Biochemist: How does a small helical binder cover a nonpolar patch whose rim carries both positive and negative charges? That is the problem posed by our target, the Tetracyclin repressor-like C-terminal domain-containing protein from Paenibacillus soyae.

The target sequence is MPQIESSMPRFHQPLQLARNTAVEADDGYLALREDAVAAHGRFAALIQSILDKGVDNGELQPDMGTEAVASFIVSSIEGGVMSSRLTQDNKHVEFVIQHIGLVLSAYKIRD

The 68-residue starting minibinder is MSEELKELLKEAMGGGAETAIEAILAILEEILEAVEEEEEGDEDEEEVRERIRERLEAIFKIIEYHLS

Backbone model:
């Protein structure tokens, strides 16, 4: 029995929008796929850098594992977006964002 | 720029790493909503693109501030 998701006309629209701004460089159609993968890695690295600054500044616990937490944040957002698009209900990404906040609060150093 | 976005930027600039990440994620959620509005409706594509562009710029400003 065909599923309605398998007939959906589009997917990954936020990533597609970011790729469209990069298309003005004439260098290659194939670079657009690599740009999407690189964008995932760059986003995780940027989140990790902010977490590392929080550790260095005494705001976040030094043993929290900033690489692991950054990976969790980005992977959770991607999963929440996928679930929200599949079900056409944004609650899934909202749940993810709420729980990322709980994780960050758990690692916050108390005054 | 919308008043909500200005408030998120102000909170991100005045807070630490936790506040910055929470603001980035809230702005990301607004981008996802704007994409949905374009897909569902008759929204002016240029207005939606401008809303998305403003929010992407805001995310990068938060990142630059906290990494400087």
């Amino acid at each position: 029995m065909p599923q309605i998701e398998s007939s959906m006309p589009r997917f990954h629209q936020p990533l597609q929008l970011a790729r469209n701004t990069a298309v003005e460089a004439d260098d290659g159609y194939l670079a657009l796929r690599e740009d999407a993968v690189a964008a995932h890695g760059r986003f995780a690295a940027l989140i990790q850098s902010i977490l590392d600054k929080g550790v260095d500044n005494g705001e976040l616990q030094p043993d929290m594992g900033t690489e692991a937490v950054a990976s969790f944040i980005v992977s959770s957002i991607e999963g929440g977006v996928m679930s929200s698009r599949l079900t056409q209900d944004n609650k899934h990404v909202e749940f993810v964002i709420q729980h990322i906040g709980l994780v960050l609060s758990a690692y916050k150093i108390r005054d | 720029m919308s008043e909500e976005l200005k408030e998120l930027l102000k909170e991100a600039m005045g807070g630490g790493a936790e506040t910055a990440i929470e603001a980035i994620l809230a702005i990301l959620e607004e981008i996802l909503e704007a994409v949905e509005e374009e897909e569902e409706g008759d929204e002016d594509e240029e207005e939606v693109r401008e809303r998305i562009r403003e929010r992407l710029e805001a995310i990068f400003k938060i990142i630059e501030y906290h990494l400087s």

Structural biologist: Every structure and outcome here is computed, not measured. Each design is compared with the template, meaning the best design so far.

Biochemist: If the L28I variant were built, would it be expected to beat the starting binder?

Structural biologist: Most likely, and by a wide margin. Leu28, in the binder's second helix, has no stable contact, whereas Ile28 rests against target Phe43 and Ile77. The binder repositions, and its Ile21, Glu29 and Leu32 gain contacts too. Branching nearer the backbone probably suits this nonpolar surface. This becomes the template.

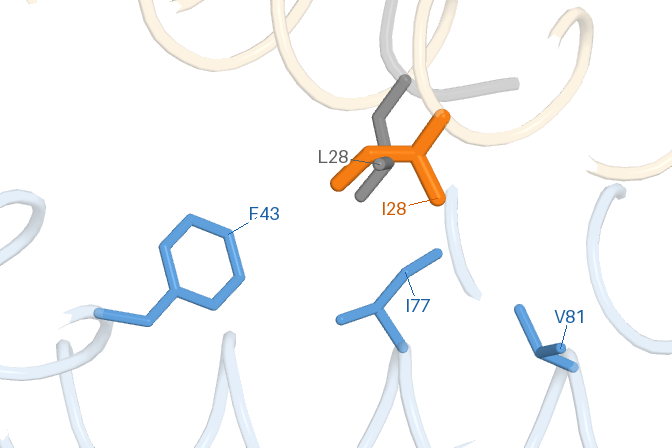
L28I beside target Phe43, Ile77 and Val81, with the old side chain gray, the new one orange and target residues blue. These views use one predicted model apiece and draw its polar contacts as dashes; a bond that most other predictions lack is treated as absent in the text.

Biochemist: If the template acquires V35F, which way does predicted binding move?

Structural biologist: Sharply downward. Val35 grazes target Arg85, but Phe35 finds no lasting partner. The binder moves, and its Ile28 loses target Ile77, suggesting that the ring is hard to accommodate. Valine stays.

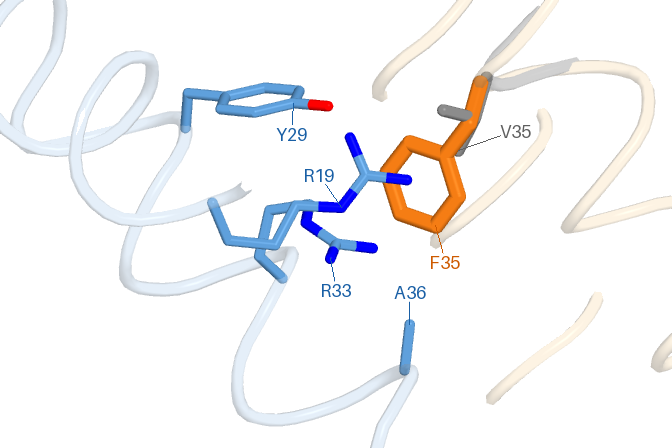
V35F, with the old binder laid onto the new pose, and target Arg19, Tyr29, Arg33 and Ala36.

Biochemist: Does I21V leave predicted affinity intact?

Structural biologist: No, it drops steeply. Ile21 nestles among target Ile50, Leu51, Ile73 and Leu104; with valine, the binder cannot be placed reliably. Losing one carbon may leave this hydrophobic cluster underfilled, so isoleucine stays.

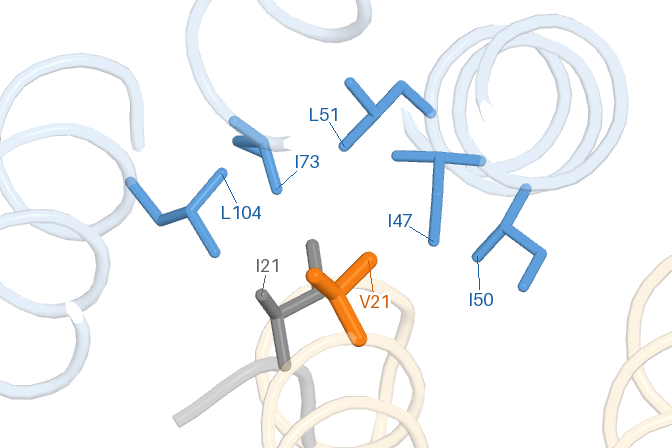
I21V among target Ile47, Ile50, Leu51, Ile73 and Leu104.

Biochemist: Judge A26F: does modelled binding drop?

Structural biologist: Yes, heavily. Neither side chain holds a target contact, yet the binder shifts, separating its Ile21 from target Ile73 and its Leu32 from target Asn90. The contacts don't reveal why. The edit is dropped.

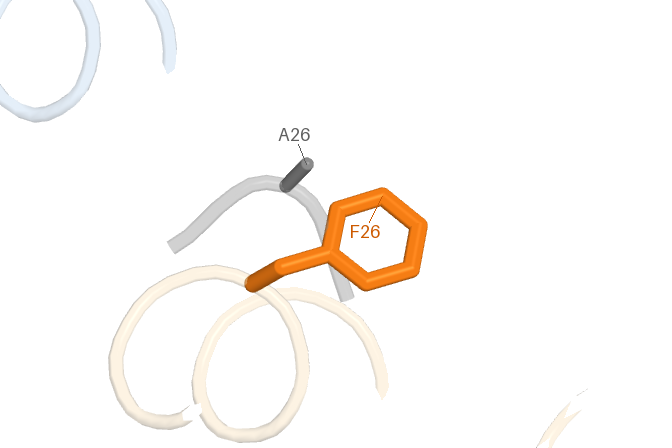
A26F, with no target residue close enough to draw.

Biochemist: Is G16E a predicted improvement?

Structural biologist: No, a large step backward. Gly16, in a binder loop, only brushes target Glu59. Glu16 lies against that acid and forms a salt bridge with target Lys108, but the binder moves and its Glu18 loses a backbone hydrogen bond to Glu59. The loop may need glycine's flexibility, or tolerate another acid poorly. Glycine stays.

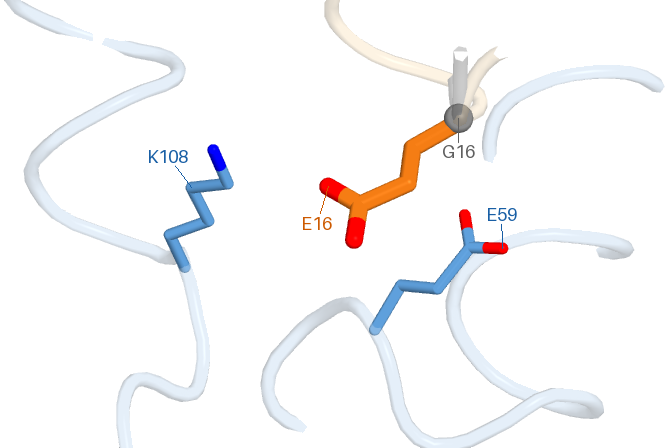
G16E with target Glu59 and Lys108.

Biochemist: Would an E36Q design be expected to outdo the template?

Structural biologist: Probably not; they'd be even. Both side chains hydrogen-bond to target Asn90, so the charge seems dispensable. The template stands.

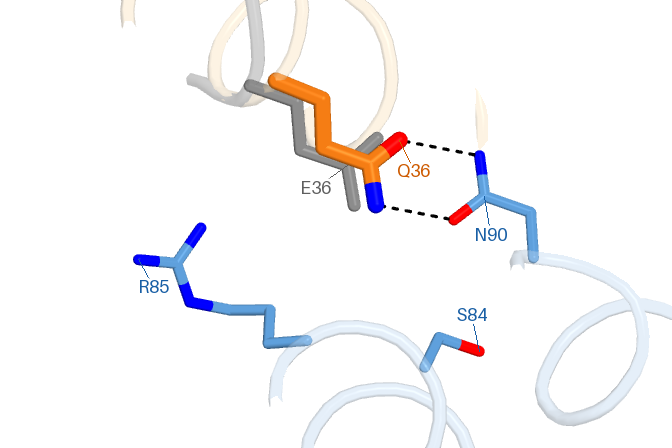
E36Q near target Ser84, Arg85 and Asn90.

Biochemist: And with E36L, where does predicted binding go?

Structural biologist: Upward. Leucine trades that hydrogen bond for packing against target Arg85, Gln88 and Asn90. Binder Glu33 now bonds to Asn90, while Leu32 and Val35 gain contacts, though Ile21 and Ile24 each lose one. Polar side chains have carbon-rich stems, which leucine plausibly covers. This is the new template.

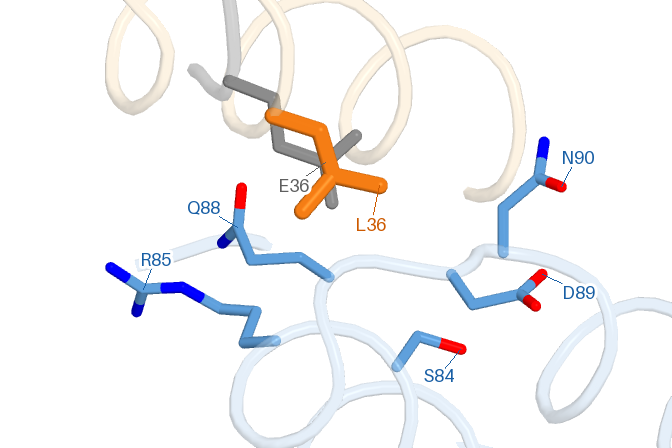
E36L with target Ser84, Arg85, Gln88, Asp89 and Asn90.

Biochemist: Does predicted affinity survive G16H, L36Q and I63F together?

Structural biologist: No, it falls. His16, like glycine, hardly meets target Glu59. Phe63, in the third helix, extends isoleucine's contact with target Leu46 to Phe43, Ile47 and Ile50. Gln36 reverts to the Asn90 hydrogen bond, and the neighboring contacts gained with leucine vanish as the binder shifts. That reversal is a plausible cause, but the edits aren't separated. None is kept.

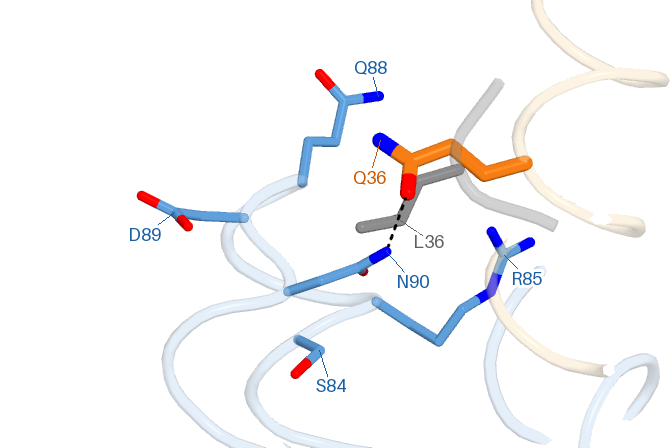
L36Q with target Ser84, Arg85, Gln88, Asp89 and Asn90.

Biochemist: Take E22M, E50R and F60M together: does modelled binding drop?

Structural biologist: No, it climbs. Glu22 skims target Gly101, whereas Met22 lies against both Gly101 and Ile97, a reasonable home for a flexible nonpolar chain. Binder positions 50 and 60 have no stable target contact before or after, and binder His66 loses a backbone hydrogen bond to target Lys53. No single edit can take the credit; all three enter the template.

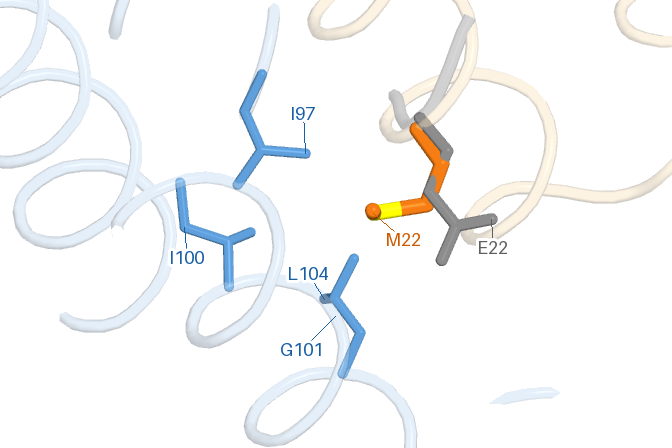
E22M with target Ile97, Ile100, Gly101 and Leu104.

Biochemist: Is R53W predicted to improve on that?

Structural biologist: No, it is roughly equal. The binder moves, but neither arginine nor tryptophan at this third-helix position engages the target consistently. Arginine stays.

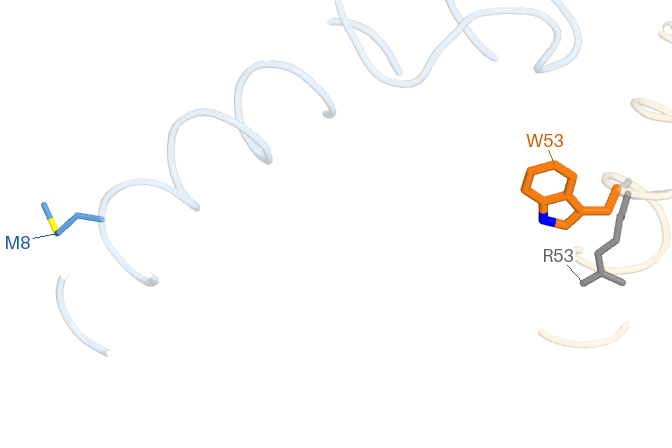
R53W near target Met8.

Biochemist: Would V35E be expected to beat the template?

Structural biologist: Probably not; it's a tie. Glu35 replaces valine's packing on target Arg85 with a salt bridge, but in the altered pose binder Leu36 and Glu39 both lose Arg85. That looks like an even exchange, and valine stays.

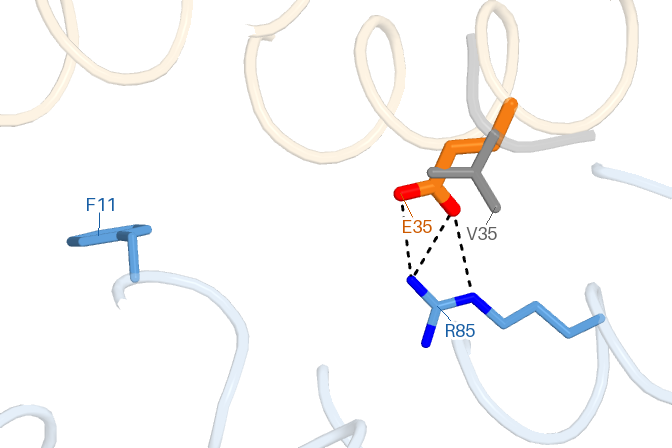
V35E with target Phe11 and Arg85.

Biochemist: Which way does E18I move predicted binding?

Structural biologist: Probably nowhere. Isoleucine gives up the salt bridge to target Lys108, but removes a like charge beside target Glu59 and adds packing on Leu60. The backbone bond to Glu59 and packing on Leu104 and Lys108 persist. Gains and losses may cancel; Glu18 stays.

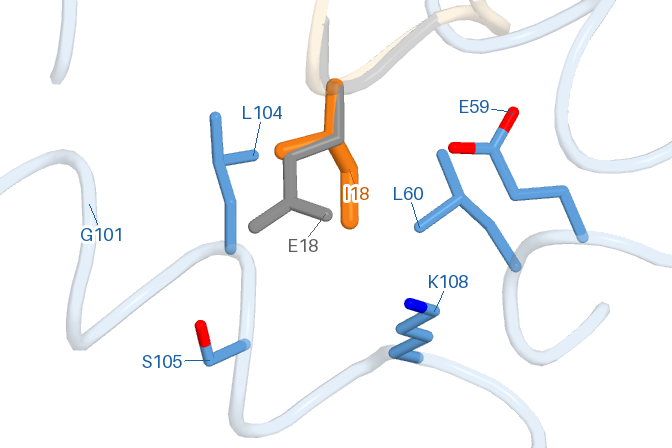
E18I with target Glu59, Leu60, Gly101, Leu104, Ser105 and Lys108.

Biochemist: Does A26E preserve computed affinity?

Structural biologist: Yes, it is essentially unchanged. Alanine has no partner, and glutamate only just reaches target Ile97. So this position tolerates a longer side chain, despite the phenylalanine result. Alanine is retained.

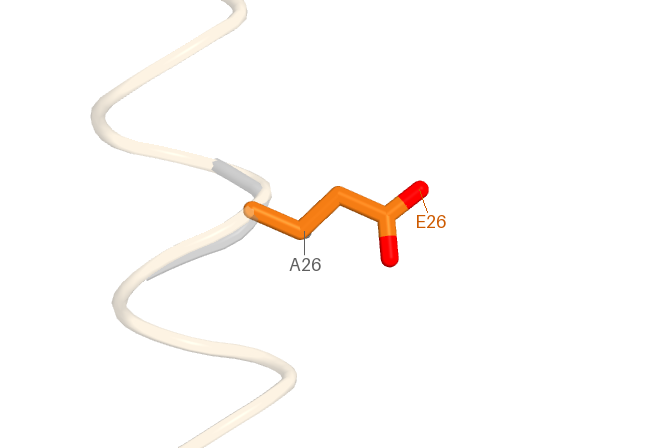
A26E, with no target residue near enough to show.

Biochemist: Consider H66Y: does predicted binding fall?

Structural biologist: No, it holds steady. His66 grazes target Ile50 and Lys53; tyrosine packs against both and hydrogen-bonds with Lys53, Gly54, Asn57 and Glu59. Binder Leu67 also gains Lys53, but the pose changes and binder Glu18 loses its backbone bond to Glu59. More contacts need not mean a better design, and histidine stays.

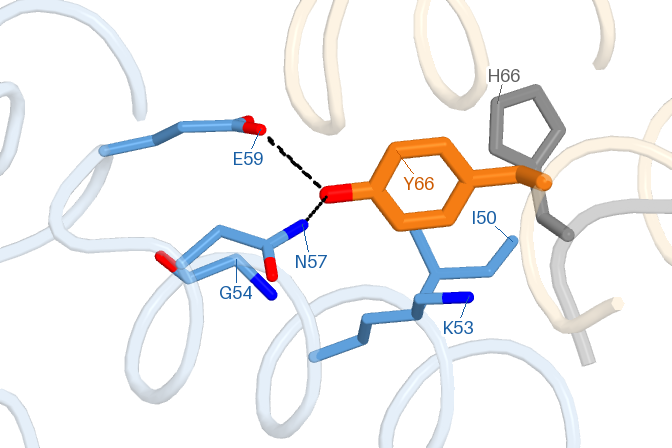
H66Y with target Ile50, Lys53, Gly54, Asn57 and Glu59.

Biochemist: Is E29K an improvement in the predictions?

Structural biologist: No, about equal. Glu29 lies against target Val93 and the like-charged Glu94. Lysine keeps both contacts, forms a salt bridge with Glu94 and reaches Ile97 as the binder shifts. Exposed ion pairs compete with water, which may explain the lack of gain. The template is unchanged.

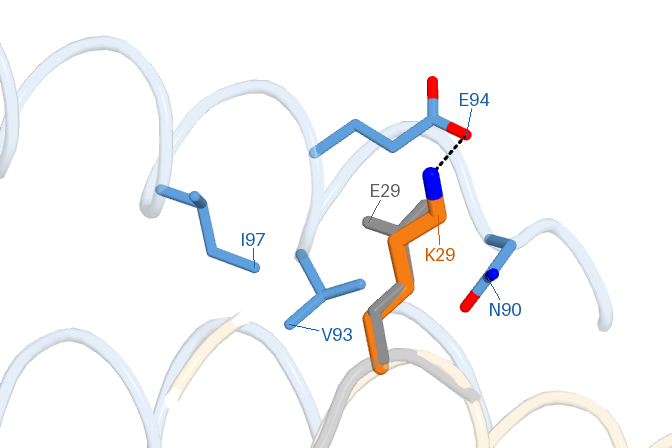
E29K with target Asn90, Val93, Glu94 and Ile97.

Biochemist: If E45P were built, would it be expected to bind better?

Structural biologist: Probably not; they'd be level. Neither residue has a stable target contact. Proline often disrupts helices, but may be tolerated this early in the third helix. Glutamate stays.

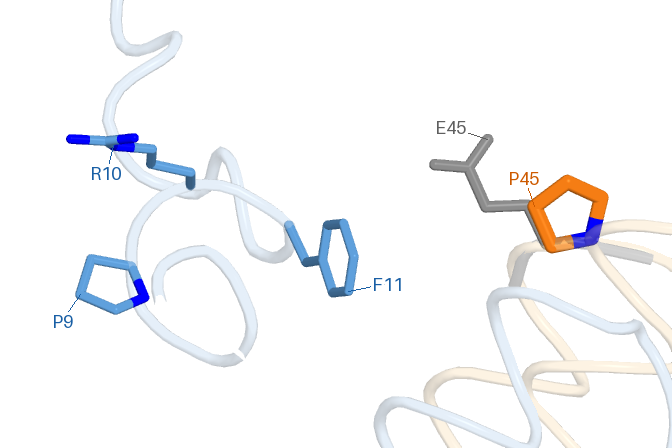
E45P near target Pro9, Arg10 and Phe11.

Biochemist: Where does modelled binding go with E29D?

Structural biologist: It stays flat. The shorter acid loses target Val93, hydrogen-bonds to Asn90 and remains against Glu94. With lysine also neutral in effect, charge seems to matter little here. Glu29 remains.

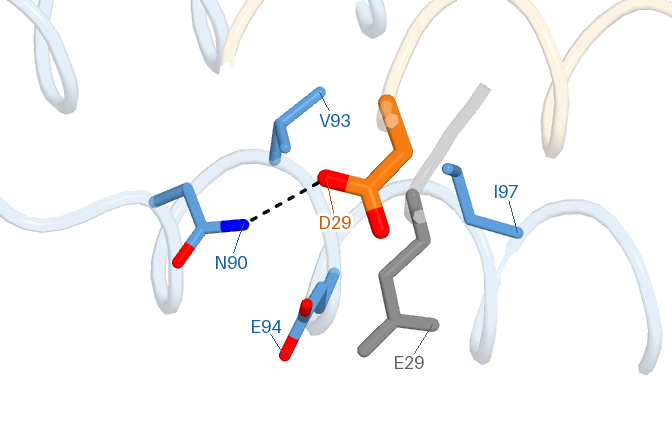
E29D with target Asn90, Val93, Glu94 and Ile97.

Biochemist: Does I28Y leave predicted affinity intact?

Structural biologist: No, it drops. Tyrosine keeps target Ile77 and reaches Pro14 and Val81, but loses Phe43. Binder Leu32 parts from target Ser84 and Asn90, and binder Val35 from Arg85. Since leucine also does worse, isoleucine's particular shape seems to matter, and it stays.

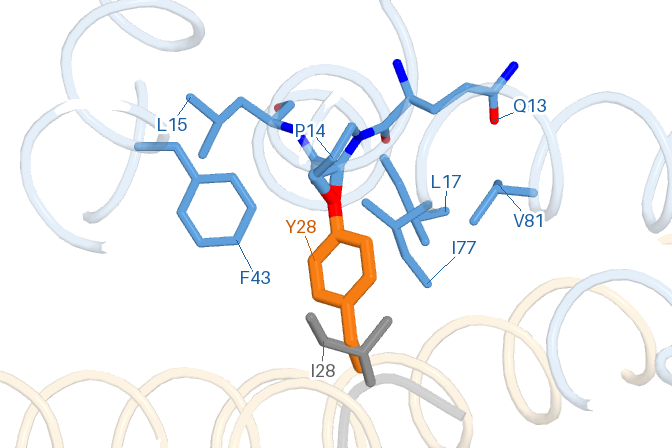
I28Y with target Gln13, Pro14, Leu15, Leu17, Phe43, Ile77 and Val81.

Biochemist: Which design is best overall?

Structural biologist: The one carrying L28I, E36L, E22M, E50R and F60M. It has a confidently modelled interface and is predicted to bind far better than the start.

Its sequence is MSEELKELLKEAMGGGAETAIMAILAIIEEILEAVLEEEEGDEDEEEVRRRIRERLEAIMKIIEYHLS

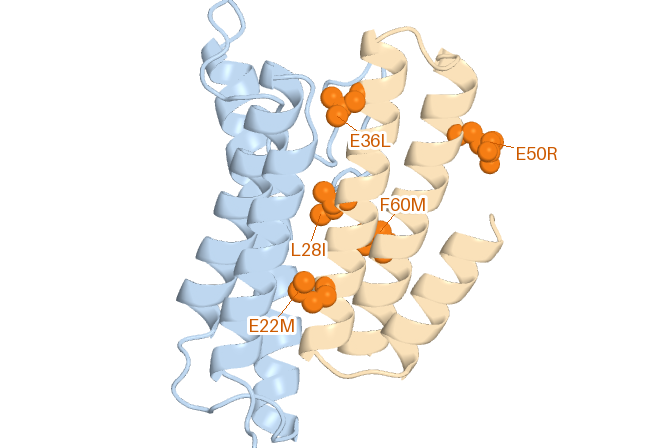
The whole final complex, with the target pale blue, the binder pale orange and side chains that differ from the start as orange spheres.

Biochemist: So what does this target want from a binder?

Structural biologist: The predictions favor a well-fitted aliphatic face on the binder's second helix: Ile21 against target Ile50, Leu51 and Leu104; Ile28 against Phe43 and Ile77; and Leu36 against Arg85, Gln88 and Asn90. Binder Leu25, Leu32, Ile63 and Leu67 add nonpolar packing, though none is tested alone, and Met22 is supported only as part of a group. Binder positions 18, 29 and 66 accept different chemistry without gain, and new salt bridges bring no predicted advantage. The predictions argue against shortening Ile21, placing glutamate at 16, returning to glutamate or glutamine at 36, or introducing bulky aromatic rings at 26, 28 or 35.